# Fitting a nanobody to a helical hydrolase surface

How can a binder grip a helical surface where charged and polar side chains surround a little exposed hydrocarbon? Covering the hydrocarbon is generally favorable, but polar groups that lose their water need new partners. This is the problem that L-2-amino-thiazoline-4-carboxylic acid hydrolase, from a Gammaproteobacteria bacterium, poses for a nanobody (VHH).

Target sequence: MKDDALRTELEGANANRAVLYYLIFVEVRNALGEDRAIEIMKRAIYQRGSETSLPIKQFSPNRIRELGEYHVKHSAGGGKLFNPEIQRLDDSAFEVLNTTCPLKQAWIDYGLTDAEVALMCDIGSAIDYGKFEGAGFTFEVDTWKPGKRGCCTLKAYAATRSEDAH

Starting nanobody: QVQLQESGGGLVQPGGSLRLSCIASGRTDSIISMGWFRQVPGKERTFVSGIGLSNGETYYVNSVKGRFTISRDRAKNTVYLQMNSLKPEDTAVYYCAAIPKYKRQTYWGQGTQVTVSS

Folding the sequences together gives this model.
């Protein structure tokens, strides 16, 4: 009961953020064109992600197993918002599928087309790039597209030891 | 670049308190978050607490939640760690860290010793 109410509030906050991302994106696109709007949005979202990178910096550059364990343990809402599913976890790579995503669901509920949802997932993924790259990991994300199960797949890898790949 | 200078460490009895300070100088407009790590001899440096400089959002490792409070003074480019209810296992060298904008390496201070001993 208490956990369900708190999860509902967390889902609502994420949904509000998702809708705001979209509405801001539309306004910037109308003013400056789509390529410029994507760039502006990703830059802002990347910076926000970088602000959250400090806790995982402790695992940089090569403690990937510990990074993955930490990430899953600290997934939002006790893991109930994104329901992460580990695809790979070893000393060189951490790959996790978010089987649900409150942002994607909010865009769907708001009436975006599949193409628009995929674009917003791509834009929103900049937060993960900021977080993991800001901490010194090599990172990529396989963002949601129509037909993909769940939502985005996050992939983090060790950087080179002699000089971090920043 | 950015230089970080810690202060406030020392010797304290269990249950006591200390306040650490970290002053950032140089290109401080390039920093987006700051925080504290600690290191016990022979072990890896571990995260303690952090704060986002744009929005004030705070982060803590579970073992210090409720006992430590991180805060900032924007005007002085200073971050503080208030350490209450100190335990012997809090004994370590505490390092200030700063995360810069974009893909740059973390900046580290020189460290300040905290010793909790009865």
């Amino acid at each position: 009961m208490k956990d369900d109410a708190l999860r509902t509030e967390l889902e609502g906050a994420n949904a509000n953020r998702a809708v705001l991302y979209y509405l801001i994106f539309v306004e910037v696109r109308n003013a400056l064109g789509e390529d410029r709007a994507i760039e502006i949005m990703k830059r802002a979202i990347y910076q926000r992600g970088s602000e959250t990178s400090l806790p995982i910096k402790q695992f940089s550059p090569n403690r990937i197993r510990e990074l993955g364990e930490y990430h899953v343990k600290h997934s939002a809402g006790g893991g109930k918002l994104f329901n992460p599913e580990i695809q790979r976890l070893d000393d060189s790579a951490f790959e996790v599928l978010n089987t649900t995503c409150p942002l994607k669901q909010a865009w769907i509920d708001y009436g975006l087309t599949d193409a628009e949802v995929a674009l917003m997932c791509d834009i929103g993924s900049a937060i993960d790039y900021g977080k993991f790259e800001g901490a010194g990991f090599t990172f990529e994300v396989d963002t949601w597209k129509p037909g993909k199960r769940g939502c985005c797949t996050l992939k983090a890898y060790a950087a080179t030891r002699s000089e971090d790949a920043h | 670049q950015v230089q970080l200078q810690e202060s406030g460490g020392g010797l304290v009895q269990p249950g006591g308190s200390l306040r650490l300070s970290c002053i950032a100088s140089g290109r401080t407009d390039s920093i987006i978050s700051m925080g504290w790590f600690r290191q016990v001899p022979g072990k890896e440096r571990t995260f303690v607490s952090g704060i986002g400089l744009s929005n004030g959002e705070t982060y803590y490792v579970n073992s210090v939640k409720g006992r430590f409070t991180i805060s900032r003074d924007r005007a002085k480019n200073t971050v503080y760690l208030q350490m209450n209810s100190l335990k012997p296992e809090d004994t370590a060298v505490y390092y200030c860290a700063a995360i810069p904008k974009y893909k740059r390496q973390t900046y580290w201070g020189q460290g300040t010793q905290v010793t909790v001993s009865s």

Residues are numbered sequentially along each chain, not by an antibody scheme. Replacements are always in the binder, whose variable loops are CDR1, CDR2 and CDR3. All structures and changes in binding are computed, and none has been checked by experiment.

## CDR1 and its neighboring loops

Problem: What does S54G, in CDR2, do to the starting design?

Solution: Predicted binding is essentially unchanged, and the starting design stays. Binder Ser54 hydrogen-bonds to target Glu51, which glycine only grazes. That bond appears to be worth little, perhaps because water competes for it.

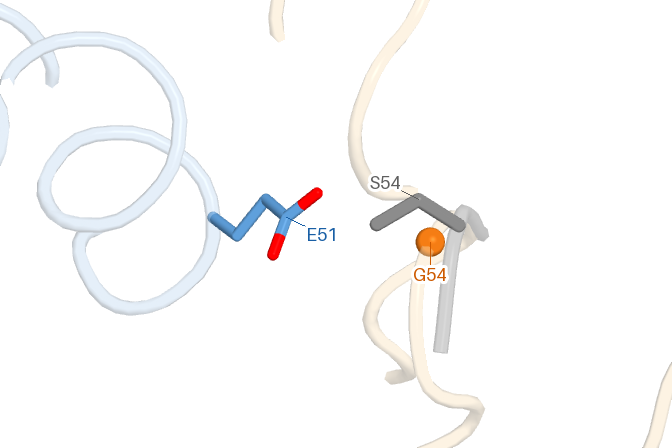
S54G beside target Glu51, with the old side chain in gray, the new residue in orange and the target in blue. In every panel, a dashed line is a polar contact in that particular model; only those that persist from model to model count as bonds in the text.

Problem: How does I32V+S54L, spanning CDR1 and CDR2, fare?

Solution: It is predicted to boost binding and becomes the best design so far. Binder Val32 keeps isoleucine's packing against target Gln47, Ser50 and Glu51 with one carbon fewer, while binder Leu54 gives up serine's hydrogen bond. In CDR3, Lys101 gains a backbone hydrogen bond to target Ser50, and Tyr102 meets target Tyr46. The loops may settle better, but neither replacement can be credited alone.

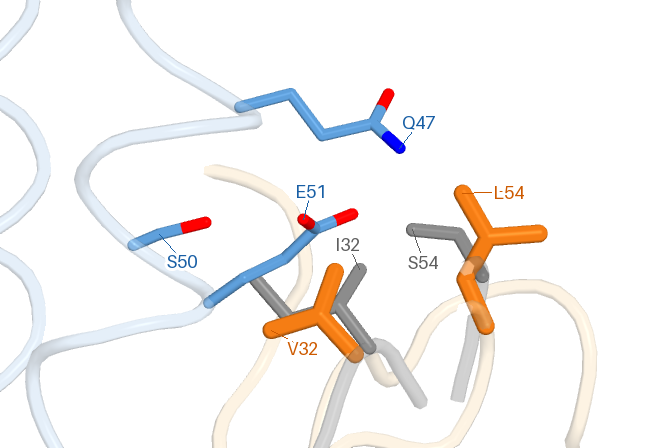
I32V+S54L beside target Gln47, Ser50 and Glu51.

Problem: What follows from S33R+P100S, in CDR1 and CDR3?

Solution: Predicted binding falls sharply, and the variant is dropped. Binder Ser33 lightly touches target Glu51 and Leu54, and binder Pro100 skims target Ser50. The variant has no reliable modelled placement, so crowding by arginine and loss of proline's rigidity are only possibilities.

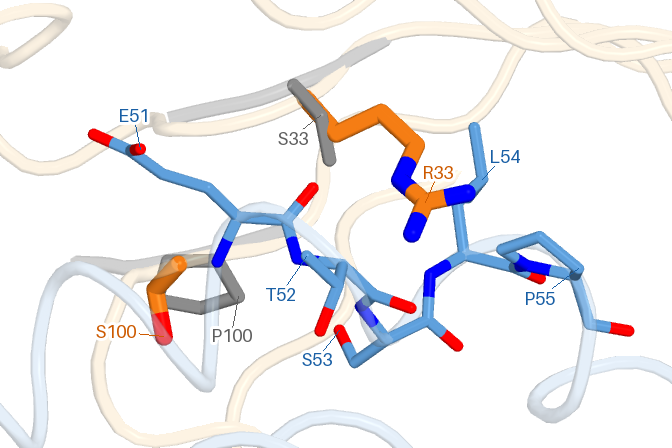
S33R+P100S laid onto the earlier design's pose, beside target Glu51 through Pro55.

Problem: What is the effect of S33A+Y102F+Q105E, in the same two loops?

Solution: Predicted binding is improved, and all three replacements carry forward. Binder Ala33 rests against target Leu54, a nonpolar match that serine hardly made. Binder Phe102 keeps tyrosine's contact with target Arg43 but loses Tyr46 in this model. Binder Glu105 reaches target Glu163, where glutamine had no steady partner, though like charges make that a doubtful benefit. Binder Leu54, Ile99 and Lys103 also gain packing, so the credit cannot be divided.

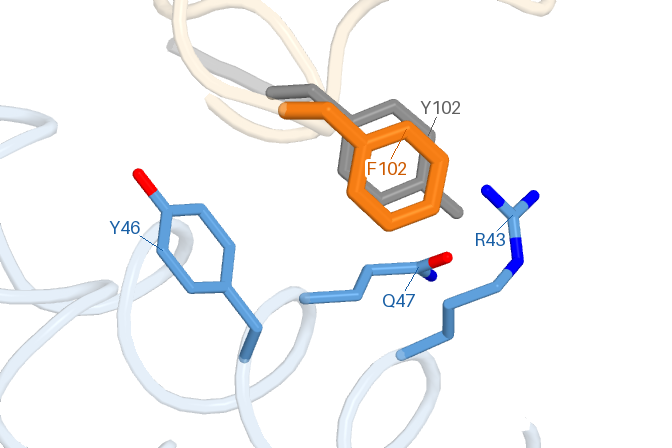
Y102F beside target Arg43, Tyr46 and Gln47.

## CDR2 and CDR3 along the target helix

Problem: How does Y59F+K101R+E105T compare with the best design so far?

Solution: It is predicted to diminish binding greatly and is set aside. Binder Phe59 keeps tyrosine's contact with target Pro55 and adds Thr52. Binder Arg101 hydrogen-bonds to target Gln47 but loses lysine's backbone bond to target Ser50, and binder Thr105 scarcely reaches target Glu163. Binder Ile99 and Lys103 lose packing too, suggesting that CDR3 sits less well.

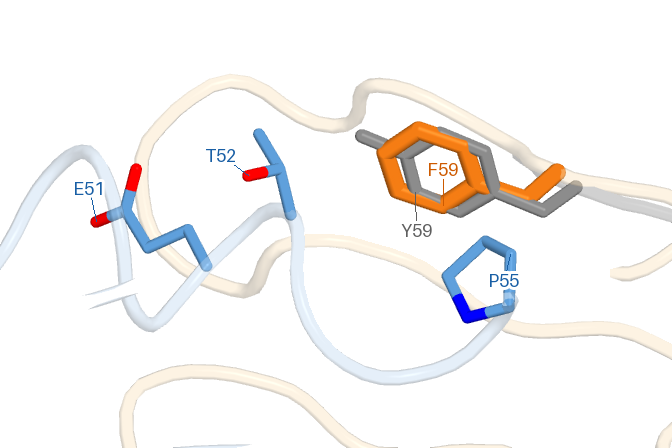
Y59F beside target Glu51, Thr52 and Pro55.

Problem: What does N55S, in CDR2, do?

Solution: Predicted binding is greatly improved, making this the best design so far. Binder Asn55 only brushes target Arg48, whereas Ser55 hydrogen-bonds to target Glu51 through both backbone and side chain. The backbones of binder Leu53 and Leu54 now bond to that glutamate as well. The small serine probably lets the loop cup the carboxylate with hydrogen-bond donors, replacing the water it sheds.

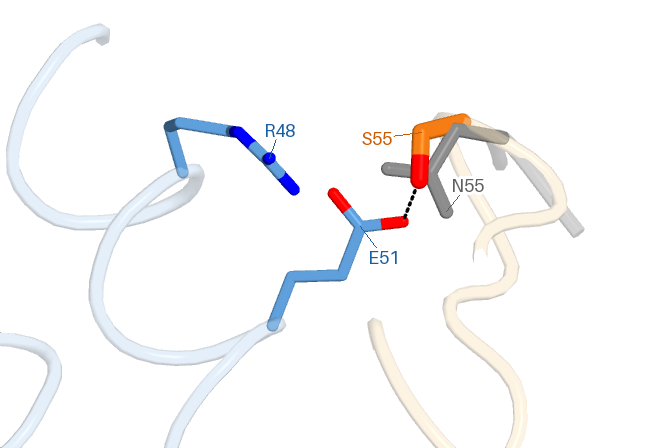
N55S beside target Arg48 and Glu51.

Problem: What happens with L53R+L54R, in the same loop?

Solution: Predicted binding is reduced, so the leucines stay. Both lose their backbone bonds to target Glu51 on becoming arginine, and binder position 54 loses its packing there. Opposite charge nearby seems a poor substitute for well-aimed hydrogen bonds.

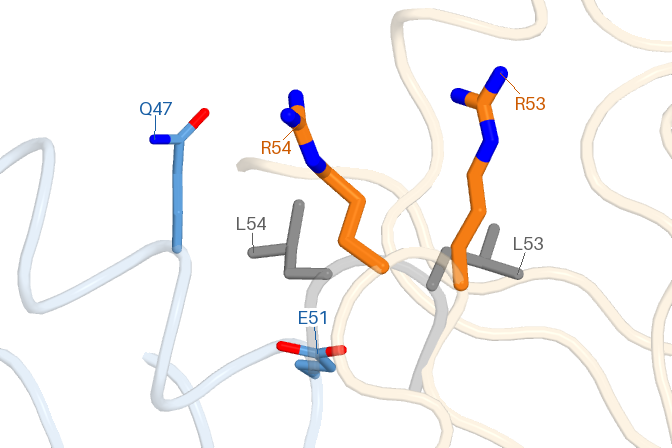
L53R+L54R beside target Gln47 and Glu51.

Problem: How does the design respond to S55H+K101V+F102L?

Solution: A large loss of binding is predicted, and the variant is rejected. It removes the binder hydroxyl bonded to target Glu51, the lysine lying against target Gln47, and the ring that now covers target Arg43, Tyr46 and Gln47. No trustworthy complex emerges to show which loss matters most.

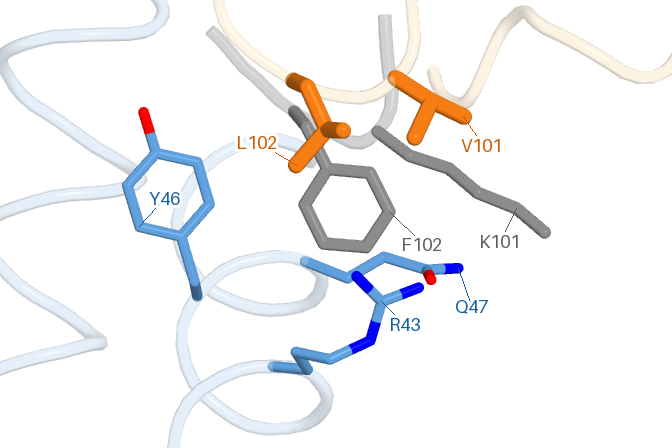
K101V+F102L beside target Arg43, Tyr46 and Gln47.

Problem: What comes of V32H+G50L+F102L, one replacement in each loop?

Solution: Predicted binding drops steeply, and nothing carries forward. Binder Val32 sits against target Ser50 and Glu51, and binder Gly50 lies just within reach of target Leu54. Larger residues may not fit there, and Leu102 lacks the binder's former ring, but the variant's placement is too uncertain to confirm either explanation.

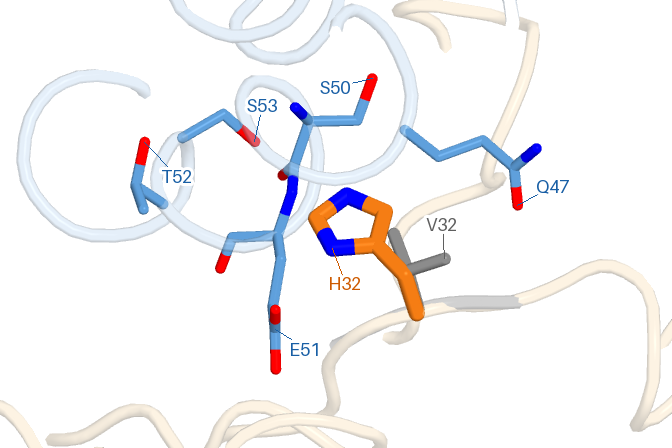
V32H laid onto the earlier design's pose, near target Gln47, Ser50 and Glu51.

## The CDR3 edge of the interface

Problem: What does K103Y do?

Solution: Predicted binding is about the same, so binder Lys103 stays. Tyrosine preserves lysine's packing against target Glu133 and adds a hydrogen bond to the backbone of target Ser162. That bond may merely offset the loss of a favorable charge.

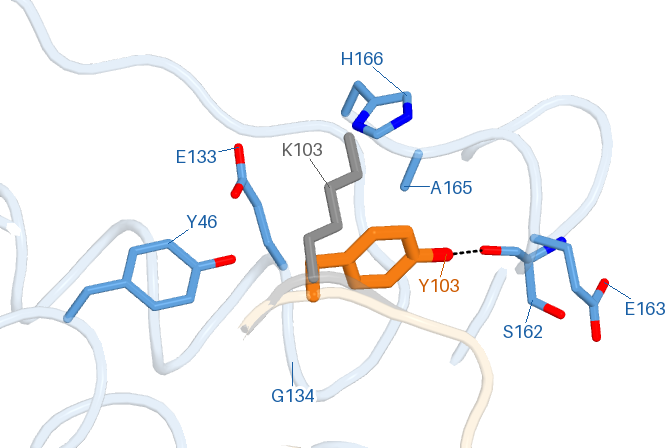
K103Y with nearby target residues, including Glu133, Gly134 and Ser162.

Problem: How does L54G+K103E fare?

Solution: The pair is predicted to diminish binding and is not kept. Binder Gly54 retains the backbone bond to target Glu51 but lacks leucine's packing. Binder Glu103 leaves target Glu133, plausibly through repulsion. Binder Arg104 forms a salt bridge with that residue instead, apparently without making up the difference.

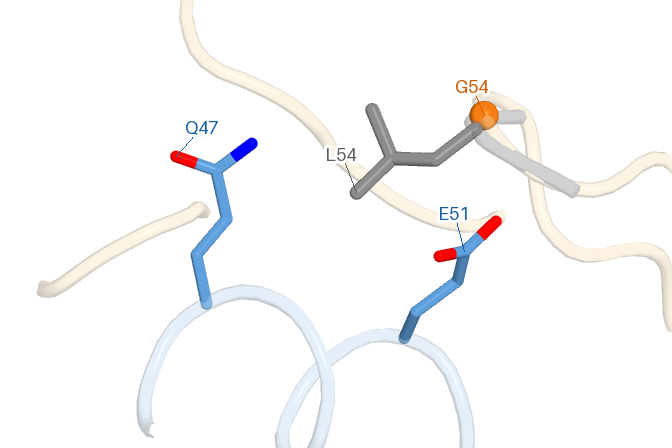
L54G beside target Gln47 and Glu51.

## CDR1 and CDR2 at the helix face

Problem: What is the effect of V32R+A33H+Y59H?

Solution: Predicted binding is severely reduced, and the variant is discarded. Binder Val32 and Ala33 nestle against target Ser50, Glu51 and Leu54 between them, while binder Tyr59 covers target Pro55. Bulky polar groups in CDR1 could hold the helix away, although no dependable structure shows this.

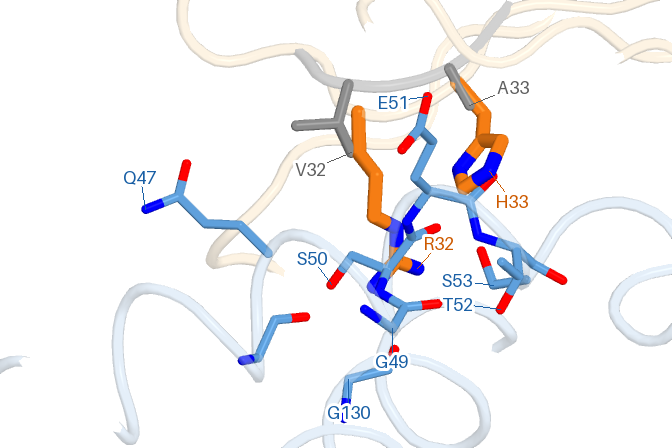
V32R+A33H laid onto the earlier design's pose, near target Gln47, Ser50, Glu51 and Ser53.

Problem: What does V32Y do on its own?

Solution: It is predicted to diminish binding sharply, so valine stays. Binder Tyr32 hydrogen-bonds to target Gln47 and lies against Gln47 and Ser50, but loses valine's contact with target Glu51. Binder Leu53 loses its backbone bond to that glutamate, and binder Ile99 and Lys101 lose packing. The ring seems to win local contacts at the expense of both neighboring loops.

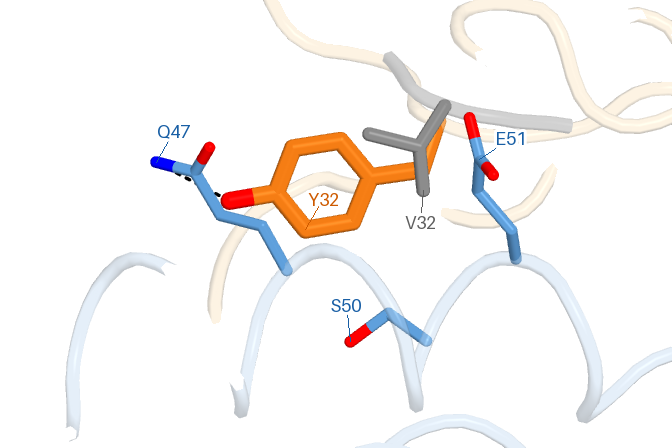
V32Y beside target Gln47, Ser50 and Glu51.

Problem: What does V32H do on its own?

Solution: Predicted binding is greatly reduced, and histidine is not adopted. Binder His32 bonds to the backbone of target Gln47 and trades packing on target Ser50 for Gln47, while binder Leu54 stops packing against target Glu51. These modest changes do not fully explain so large a loss, but together with tyrosine they suggest that rings fit poorly here.

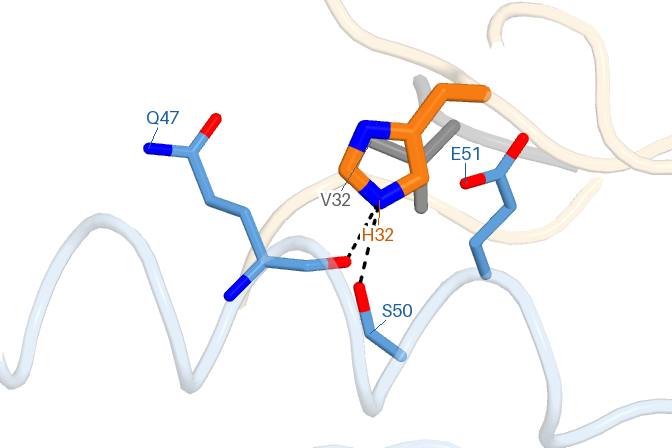
V32H beside target Gln47, Ser50 and Glu51.

Problem: What follows from L53M+L54G+K103S?

Solution: Binding is predicted to weaken, and the variant is left behind. Binder Met53 and Gly54 lose the leucines' backbone bonds to target Glu51, binder Ser103 gives up lysine's contact with target Glu133, and binder Lys101 loses its bond to target Ser50. Side chains apparently help position the backbone, even where the backbone makes the contact.

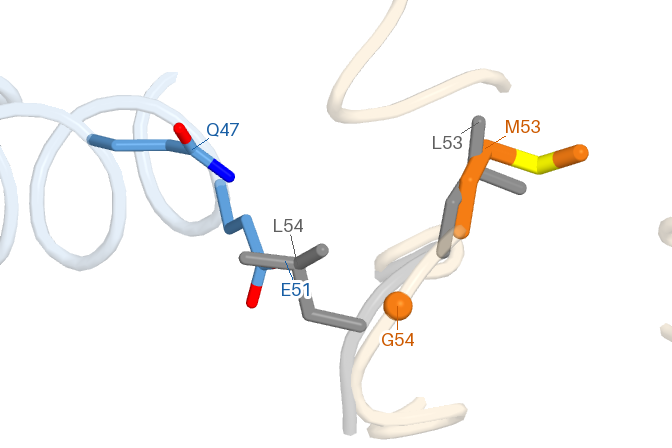
L53M+L54G beside target Gln47 and Glu51.

Problem: How does A33V+G50L+F102Y compare with the best design so far?

Solution: Predicted binding is far lower, and none of the three is kept. Binder Ala33 and Gly50 both lie near target Leu54, so enlarging them may crowd it, while binder Tyr102 restores a hydroxyl to the ring beside target Arg43. Without a credible docked arrangement, the cause remains open.

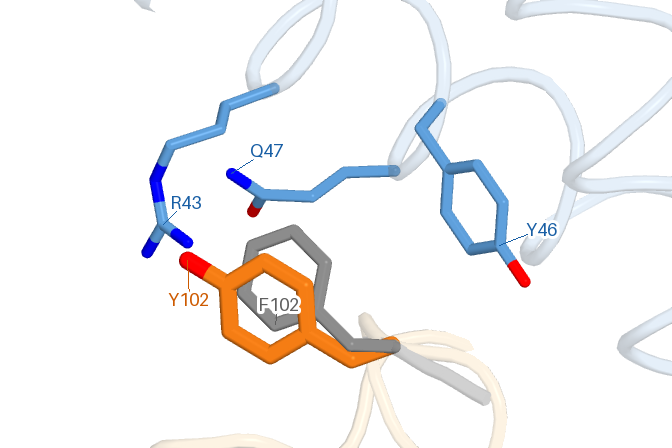
F102Y laid onto the earlier design's pose, beside target Arg43, Tyr46 and Gln47.

Problem: What happens with L53R alone?

Solution: Predicted binding is reduced, and leucine remains. Binder Arg53 keeps the backbone bond to target Glu51, but neighboring binder Leu54 loses its packing there. Arginine may subtly disturb the loop.

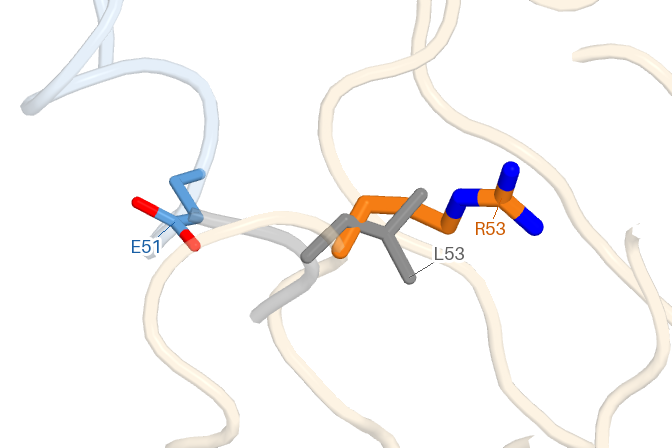
L53R beside target Glu51.

## The whole interface

The best design overall carries I32V+S33A+S54L+N55S+Y102F+Q105E. Its interface is confidently modelled, and its predicted binding is far better than that of the start.

Final nanobody: QVQLQESGGGLVQPGGSLRLSCIASGRTDSIVAMGWFRQVPGKERTFVSGIGLLSGETYYVNSVKGRFTISRDRAKNTVYLQMNSLKPEDTAVYYCAAIPKFKRETYWGQGTQVTVSS

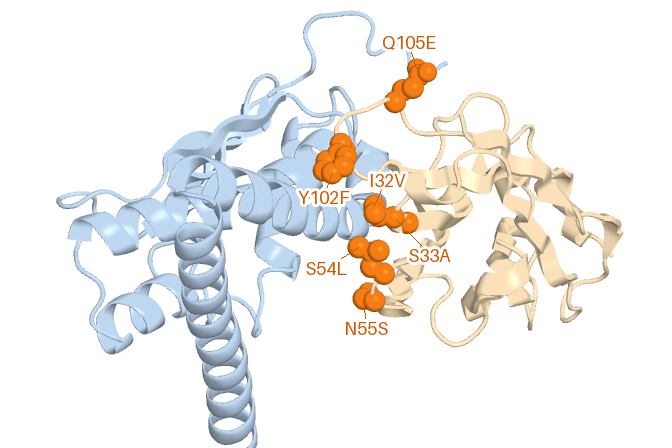
The final complex, with the target in pale blue, the binder in pale orange and side chains that differ from the start as orange spheres.

The predictions favor a binder that surrounds target Glu51 with backbone hydrogen bonds from positions 53 to 55. Serine at binder position 55 has the clearest support, with leucines preferred at 53 and 54. Beside them, compact nonpolar residues, binder Val32 and Ala33, suit the close approach to the helix.

In the favored CDR3, Ile99 covers target Ser50 and Leu54, Lys101 makes a backbone bond to target Ser50, and the Phe102 ring lies across target Arg43, Tyr46 and Gln47. Binder position 103 accepts lysine or tyrosine against target Glu133. The binder's aromatic Phe37, Phe47, Tyr59 and Trp108 cover the target from Leu54 to Gln58, while binder Glu57 pairs with target Arg48 and binder Thr106 bonds to target Lys57, though none of these six is tested alone.

The predictions argue most directly against rings at binder position 32 and arginine at 53. From combined replacements only, they also disfavor bulk at 33 and 50, trading binder Leu54 for glycine, and an acid at 103. Above all, they favor preserving the fit around target Glu51 over adding an isolated hydrogen bond or charge.